The target is a WYL domain-containing protein from Brevibacillus laterosporus, or possibly one domain of it: MDWLINSEQNGKNLVPFVVELTRDGTRQAKSILDLVRVVEERCDGTGWIDTRIPRTEIPFYAELVWNLGMEAMAKEPQELISYVREKIKKMAEHYQ

The starting binder is a nanobody of 112 residues: EVQLVESGGGLVQAGGSLRLSCVASGITISGRFLAWYRQPPGNERDWVATIVKGLPLYADSVKGRFTVSRDNAKNTLYLQMNSLEPEDTATYYCWDHRLGIWGQGTLVTVSS

A model of the two together, with the target as the first chain:
């Protein structure tokens, strides 16, 4: 498969990426993602992300959300949420 | 003209190590959002590792074995791969998020 074709397909396979952030999550996410400017902030210091990402980047964004822990709550896409739920499930099994 | 050129791939026995390089030209990699992906034979391209603002992130399958880093003076992104397994066999690609460009890839073959 020609990877130039995949770059074109990535532009066509954008999915929503929606996250709610605590105050600490907003500060952390802004620092990490400042070059892409996707983090919005409320007056109370909490924040959110509401953008579109290529499907091929879902595992990266899922690991980023996982890294933020309780400071982030992903709302979309479902594939990303499923990734995070699998990690939670494995962690719970580990402590049984 | 912006180019990403991967190198360092080759044949290695399971348990071995390789270091991949991605040399950028036409851009400065400092502060950029760069990643490693891999495509196993007959499969889709999978995310491996990203370094963003000094934060390394890894796919679960490579955590503890692979280390992503960069050398701004050499304009180069690195992937140190240790404890290689046959499942790591793939063509490895460097990706720049902002420009949406890929390198041409470097083949890593891990024999059992």

The site is mostly helical. Residues are numbered sequentially along each chain, without an antibody numbering scheme. The target's F60 is surrounded by the binder's F33 in CDR1, W47 in the framework, and T50 and L57 in CDR2. Three more CDR2 residues, V52, K53 and L55, lie against the target's I32. Polar contacts accompany this hydrophobic patch: binder K53 pairs with target D34, and H97 in CDR3 hydrogen-bonds to target E57.

All structures and all gains or losses in binding are computed predictions, untested by experiment. Each round mutates the best design so far, called the incumbent.

## Round 1: R98→G

The binder's R98, in CDR3, has no lasting contact with the target. Replacing it with glycine is expected to help, and the variant becomes the incumbent. G98 makes no lasting contact either, so the contacts do not explain the gain. Glycine may let the loop adopt a more favorable shape.

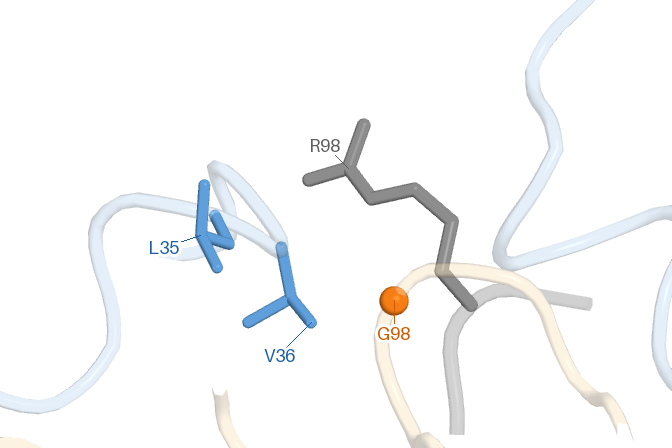
R98→G near target L35 and V36, with the old side chain in gray, the new residue in orange and the target's residues in blue. Each close-up shows one of several predicted models, with close polar atoms joined by dashes; only those that persist from model to model count as bonds in the text.

## Round 2: F33→L/L57→M/G98→A

Binder F33 rests on target V36 and F60, and binder L57 on F60, L64 and now N67, while G98 has no partner. The variant scores far below the incumbent and is dropped. It cannot be placed reliably on the target, so its contacts are unknown. Altering two neighbors of F60 may loosen the packing, but the loss of glycine could also matter.

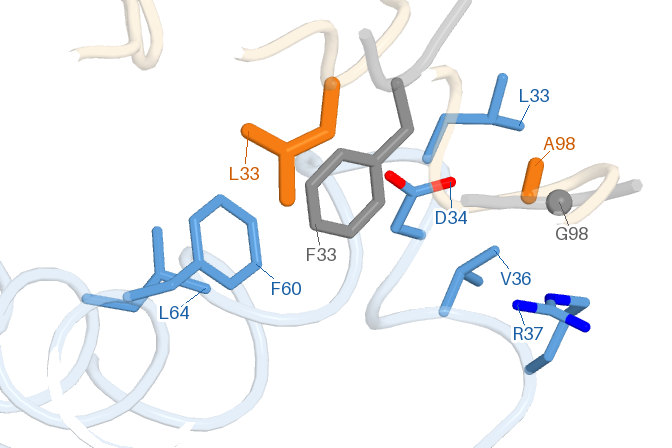
F33→L and G98→A, with target residues including V36, F60 and L64.

## Round 3: H97→Y

Tyrosine replaces the CDR3 histidine that hydrogen-bonds to target E57. This is expected to hurt badly, and the incumbent stays. No dependable binding arrangement emerges. Perhaps the larger ring cannot be accommodated among its present neighbors, so the hydrogen bond is lost without compensation.

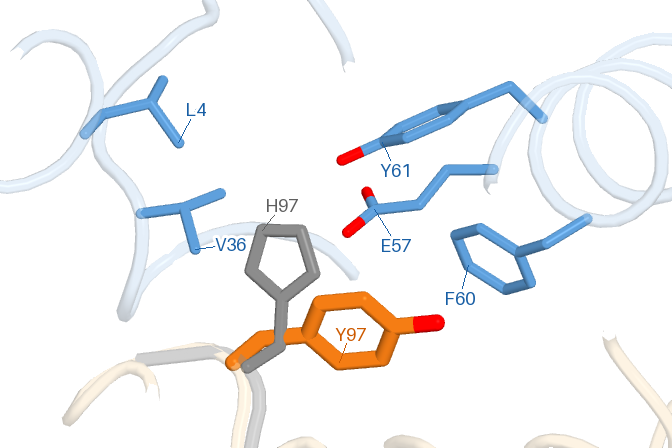
H97→Y, overlaid on the incumbent's pose beside target V36, E57 and F60.

## Round 4: L55→T/G98→K/G100→P

Of these binder residues, only L55 touches the target consistently, at I32. The combination scores far below the incumbent and is discarded. Its position on the target is uncertain. Threonine offers less nonpolar surface than leucine, and replacing two glycines restricts the CDR3 backbone; either effect could be responsible.

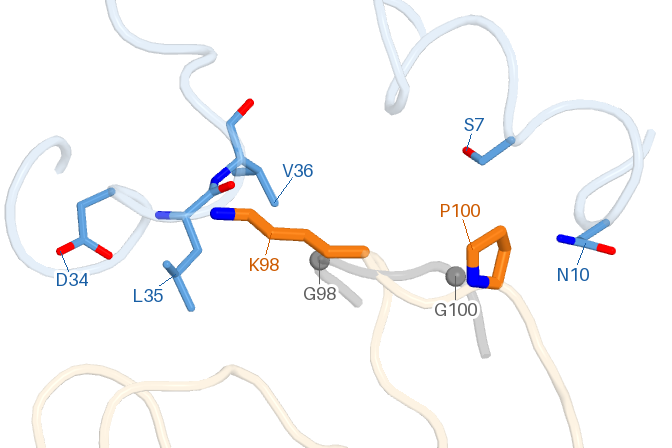
G98→K and G100→P, overlaid on the incumbent's pose near target N10, D34, L35 and V36.

## Round 5: F33→I/V52→I/G54→T

Binder F33 covers target V36 and F60, V52 meets target I32, and G54 has no regular partner. Together the mutations are expected to hurt, and none is kept. The nanobody shifts: its I33 lies against D34 instead of V36 and F60, while its I52 reaches both I32 and F60. Trading aromatic packing for a nonpolar contact with an acidic residue looks unfavorable, although that change is not isolated here.

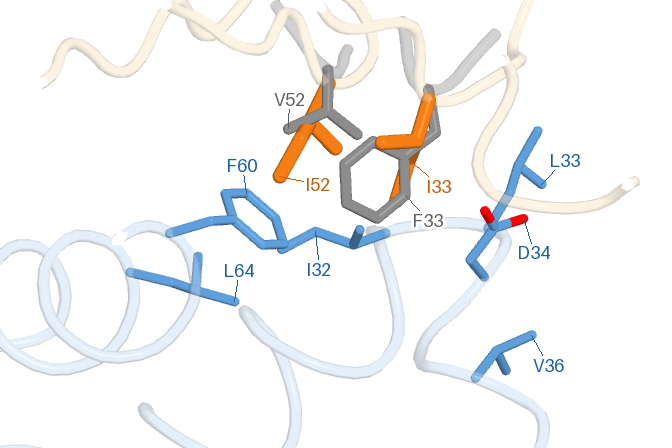
F33→I and V52→I, with target residues including I32, D34, V36 and F60.

## Round 6: V52→F/L55→T/L57→M

All three mutations fall in CDR2, where V52 and L55 contact target I32 and L57 spans target F60, L64 and N67. The result scores far below the incumbent, which stands. There is no trustworthy model of the new contacts. Changing the size and shape of three hydrophobic side chains at once plausibly spoils the loop's fit.

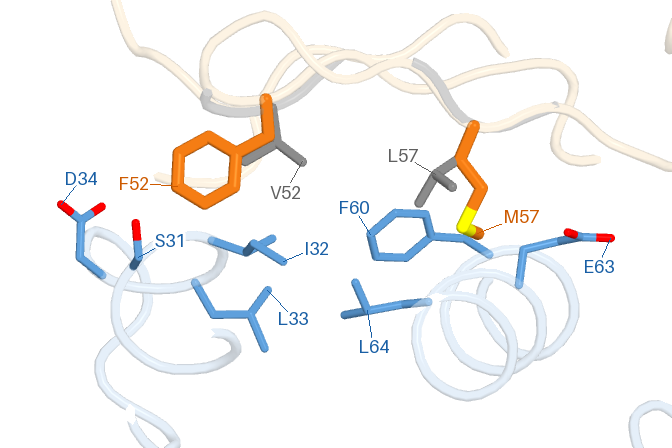
L57→M and V52→F, superimposed on the incumbent's pose near target I32, F60 and L64.

## Round 7: R32→F/T50→F/V52→L

Binder R32 only grazes target L35, whereas T50 sits against F60 and V52 against I32. These replacements are expected to hurt severely and are set aside. The binding geometry is left unresolved. Extra bulk at positions 50 and 52 may crowd a surface that small side chains already reach.

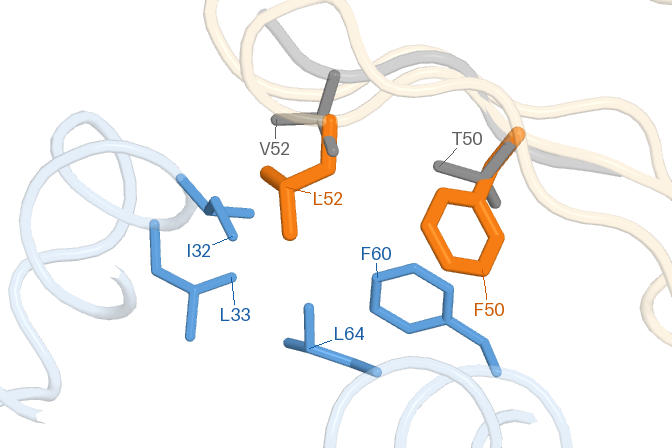
V52→L and T50→F, overlaid on the incumbent's pose beside target I32, L33, F60 and L64.

## Round 8: K53→T

The binder's K53, in CDR2, forms a salt bridge with target D34. With threonine in its place the design scores far below the incumbent, so lysine stays. No reliable complex is predicted. Threonine is short and neutral, which makes loss of the charge pair the likely cause.

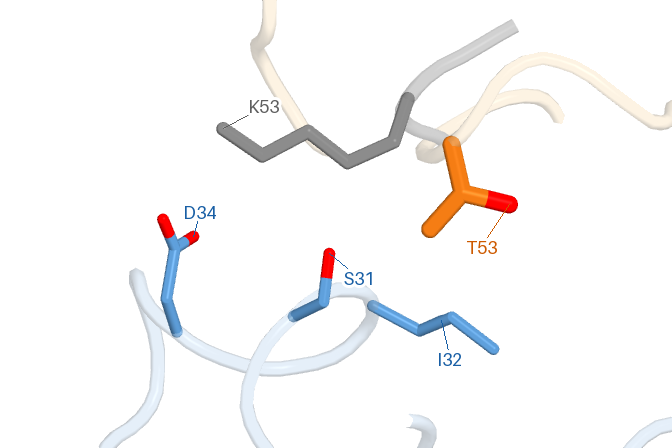
K53→T, superimposed on the incumbent's pose beside target S31, I32 and D34.

## Round 9: F33→L/H97→Y/G100→R

In the incumbent, F33 contacts target V36 and F60, H97 hydrogen-bonds to target E57, and G100 has no stable contact. This variant scores above the incumbent and replaces it. The nanobody settles into a different position, with its L33 still on F60 and its Y97 against both E57 and F60. Its R100 touches target P54 and forms a salt bridge with E57.

H97→Y alone is strongly disfavored in round 3, so its effect depends on context. The smaller leucine may make room for tyrosine while arginine takes over as the polar partner of E57. The gain belongs to the three mutations as a set.

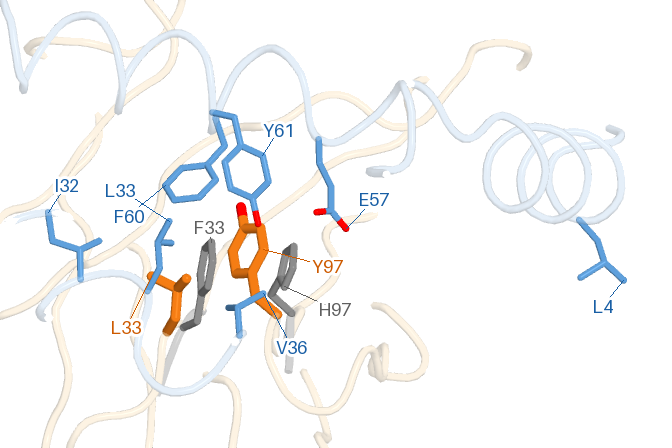
F33→L and H97→Y, with target residues including V36, E57 and F60.

## Round 10: T50→F/W95→H/Y97→K

Binder T50 meets target F60, W95 brushes E57, and Y97 lies against both. The changes are expected to hurt greatly and are not retained.

Binder F50 reaches I32 and F60, K97 pairs with E57 and touches F60, and H95 has no lasting contact. Elsewhere in the binder, Y37 gains packing and a hydrogen bond with E57 and L55 gains contact with I32, but L33 and L57 leave F60 and R32 leaves target L35. The new interactions apparently cannot offset the disturbed packing around F60.

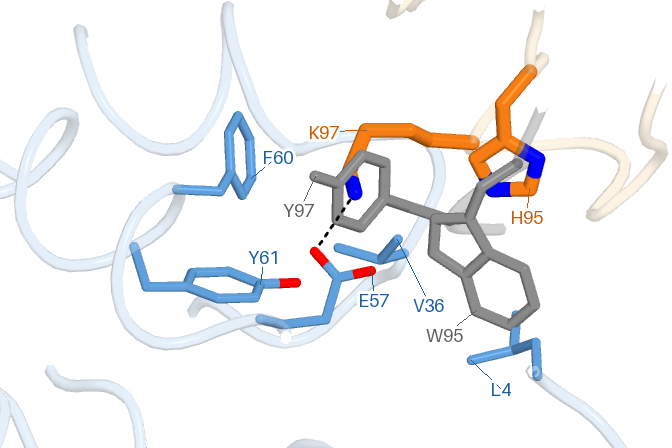
Y97→K and W95→H, with target residues including E57, F60 and Y61.

## Round 11: K53→H/L57→W/Y58→H

In this incumbent's CDR2, K53 only skims target S31 and Y58 skims E63, while L57 rests on F60 and L64. The variant scores far below the incumbent and is rejected. Its placement is too uncertain to yield contacts. Tryptophan may be too large for the leucine's space, though either histidine could contribute.

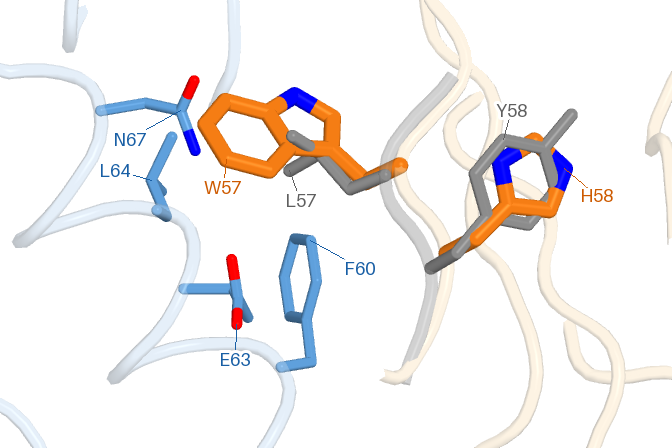
L57→W and Y58→H, overlaid on the incumbent's pose near target F60, E63, L64 and N67.

## Round 12: I29→V/P56→T/L99→I

One mutation falls in each CDR, all at residues without persistent target contact. The set is expected to help and is carried forward. The new side chains have no steady partners either, but binder L55 regains its contact with target I32. An indirect adjustment of the loops is plausible, perhaps through removal of the neighboring proline, although no one mutation can be credited.

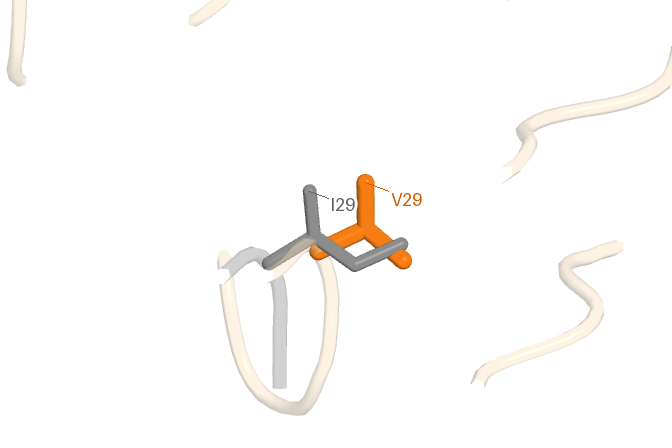
I29→V, with no target residue near enough to be drawn.

## Round 13: V52→I/G54→T/Y97→R

Binder V52 touches target I32, G54 has no partner, and Y97 lies on target E57 and F60. The new design scores far below the incumbent and goes no further.

The nanobody moves, with I52 still on I32 and R97 touching F60 and pairing with E57. Binder Y37 and D60 gain hydrogen bonds to target E57 and Y83, respectively. However, binder R100 loses its salt bridge to E57, and K53 loses both its D34 salt bridge and a hydrogen bond to the backbone of target S31. The new arginine may displace an existing partner of E57, at a cost to CDR2 as well.

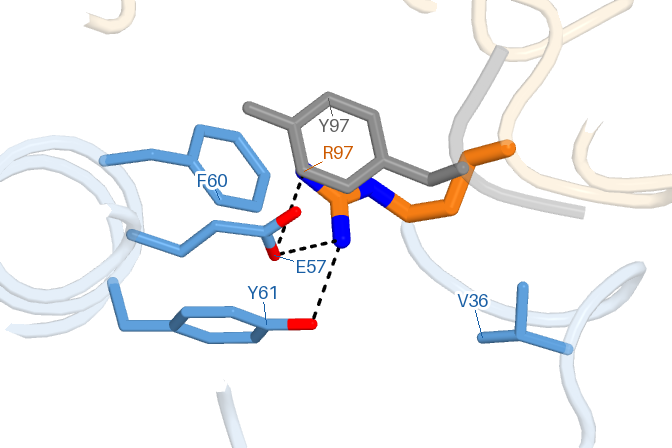
Y97→R beside target V36, E57, F60 and Y61.

## Round 14: R32→K/L57→I/Y97→S

Binder R32 rests on target L35, L57 on F60, L64 and N67, and Y97 on E57 and F60. These mutations are expected to hurt a great deal, leaving the incumbent in place. No convincing bound position is found. Serine removes an aromatic surface and isoleucine branches closer to the backbone than leucine, so both could weaken packing on F60.

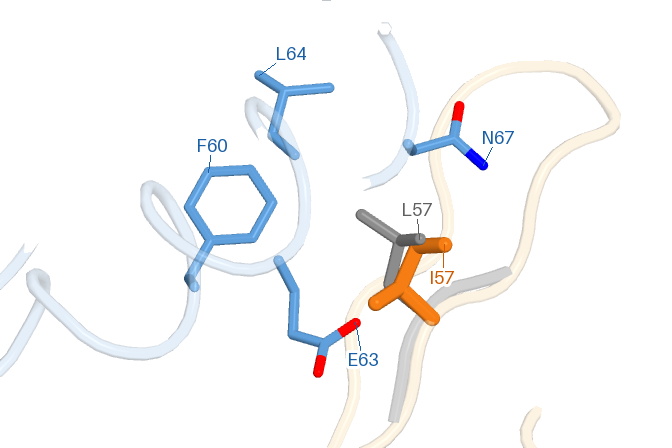
L57→I, superimposed on the incumbent's pose near target F60, E63, L64 and N67.

## Round 15: L57→Q

Here binder L57, which contacts target F60, L64 and N67, changes alone. Glutamine scores far below leucine and is not adopted. The complex cannot be modelled with confidence, but a polar amide probably suits F60 and L64 poorly. Methionine, tryptophan and isoleucine also appear only in losing variants, suggesting that shape matters too, though each comes with other mutations.

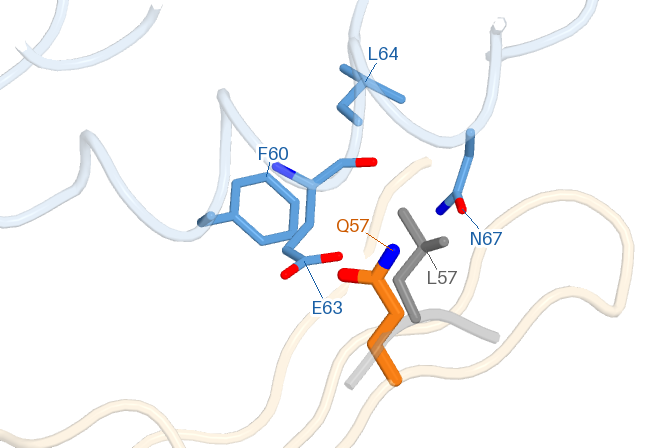
L57→Q beside target F60, E63, L64 and N67.

## Round 16: V29→I/L33→A/I99→L

Binder positions 29 and 99, neither in steady contact, revert to their starting residues, while binder L33, which touches target F60, becomes alanine. This is expected to hurt heavily, and the incumbent is kept. Binder A33 merely grazes target L35, and Y97 loses its packing against E57, although framework E44 gains contact with target T56. The reverted residues still lack partners. Alanine is probably too short to reach F60, but the reversions may share the blame.

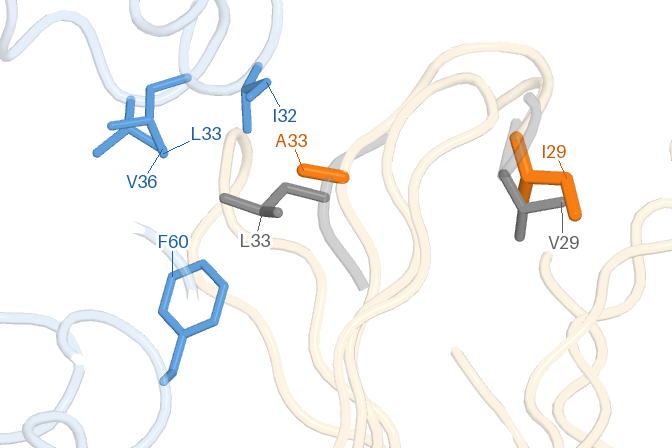
L33→A and V29→I in the binder, with target I32, L33, V36 and F60.

## The resulting design

The best design is that of round 12, which carries I29→V/F33→L/P56→T/H97→Y/R98→G/L99→I/G100→R. It scores far above the start and has a confidently predicted interface.

Its sequence is: EVQLVESGGGLVQAGGSLRLSCVASGITVSGRLLAWYRQPPGNERDWVATIVKGLTLYADSVKGRFTVSRDNAKNTLYLQMNSLEPEDTATYYCWDYGIRIWGQGTLVTVSS

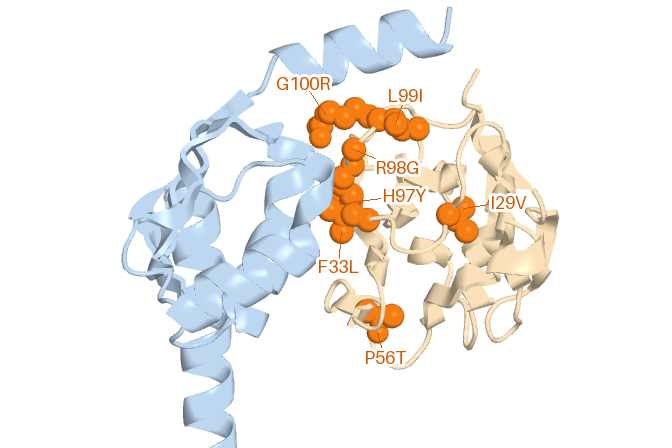
The final complex, with the target in pale blue, the binder in pale orange and the side chains that differ from the start as orange spheres.

The predictions favor a binder that encloses target F60 with closely fitting side chains: leucine at 57, a small threonine at 50, and leucine at 33 together with tyrosine at 97. The nonpolar V52 and L55 cover target I32. Positive residues meet the nearby acids, K53 pairing with target D34 and R100 with target E57. Framework W47 also contacts F60, and binder D60 and K63 pair with target K87 and E63, though these three positions are untested. Away from direct contact, glycine is favored at 98.

The predictions disfavor a polar residue at binder position 57, loss of the lysine at 53, and tyrosine at 97 without its accompanying mutations. With less certainty, because the mutations come in groups, they also argue against a bulky ring at 50, alanine at 33, and lysine, arginine or serine at 97. Added hydrogen bonds and salt bridges are not expected to help when they cost the packing around F60 or the charge pairs already in place.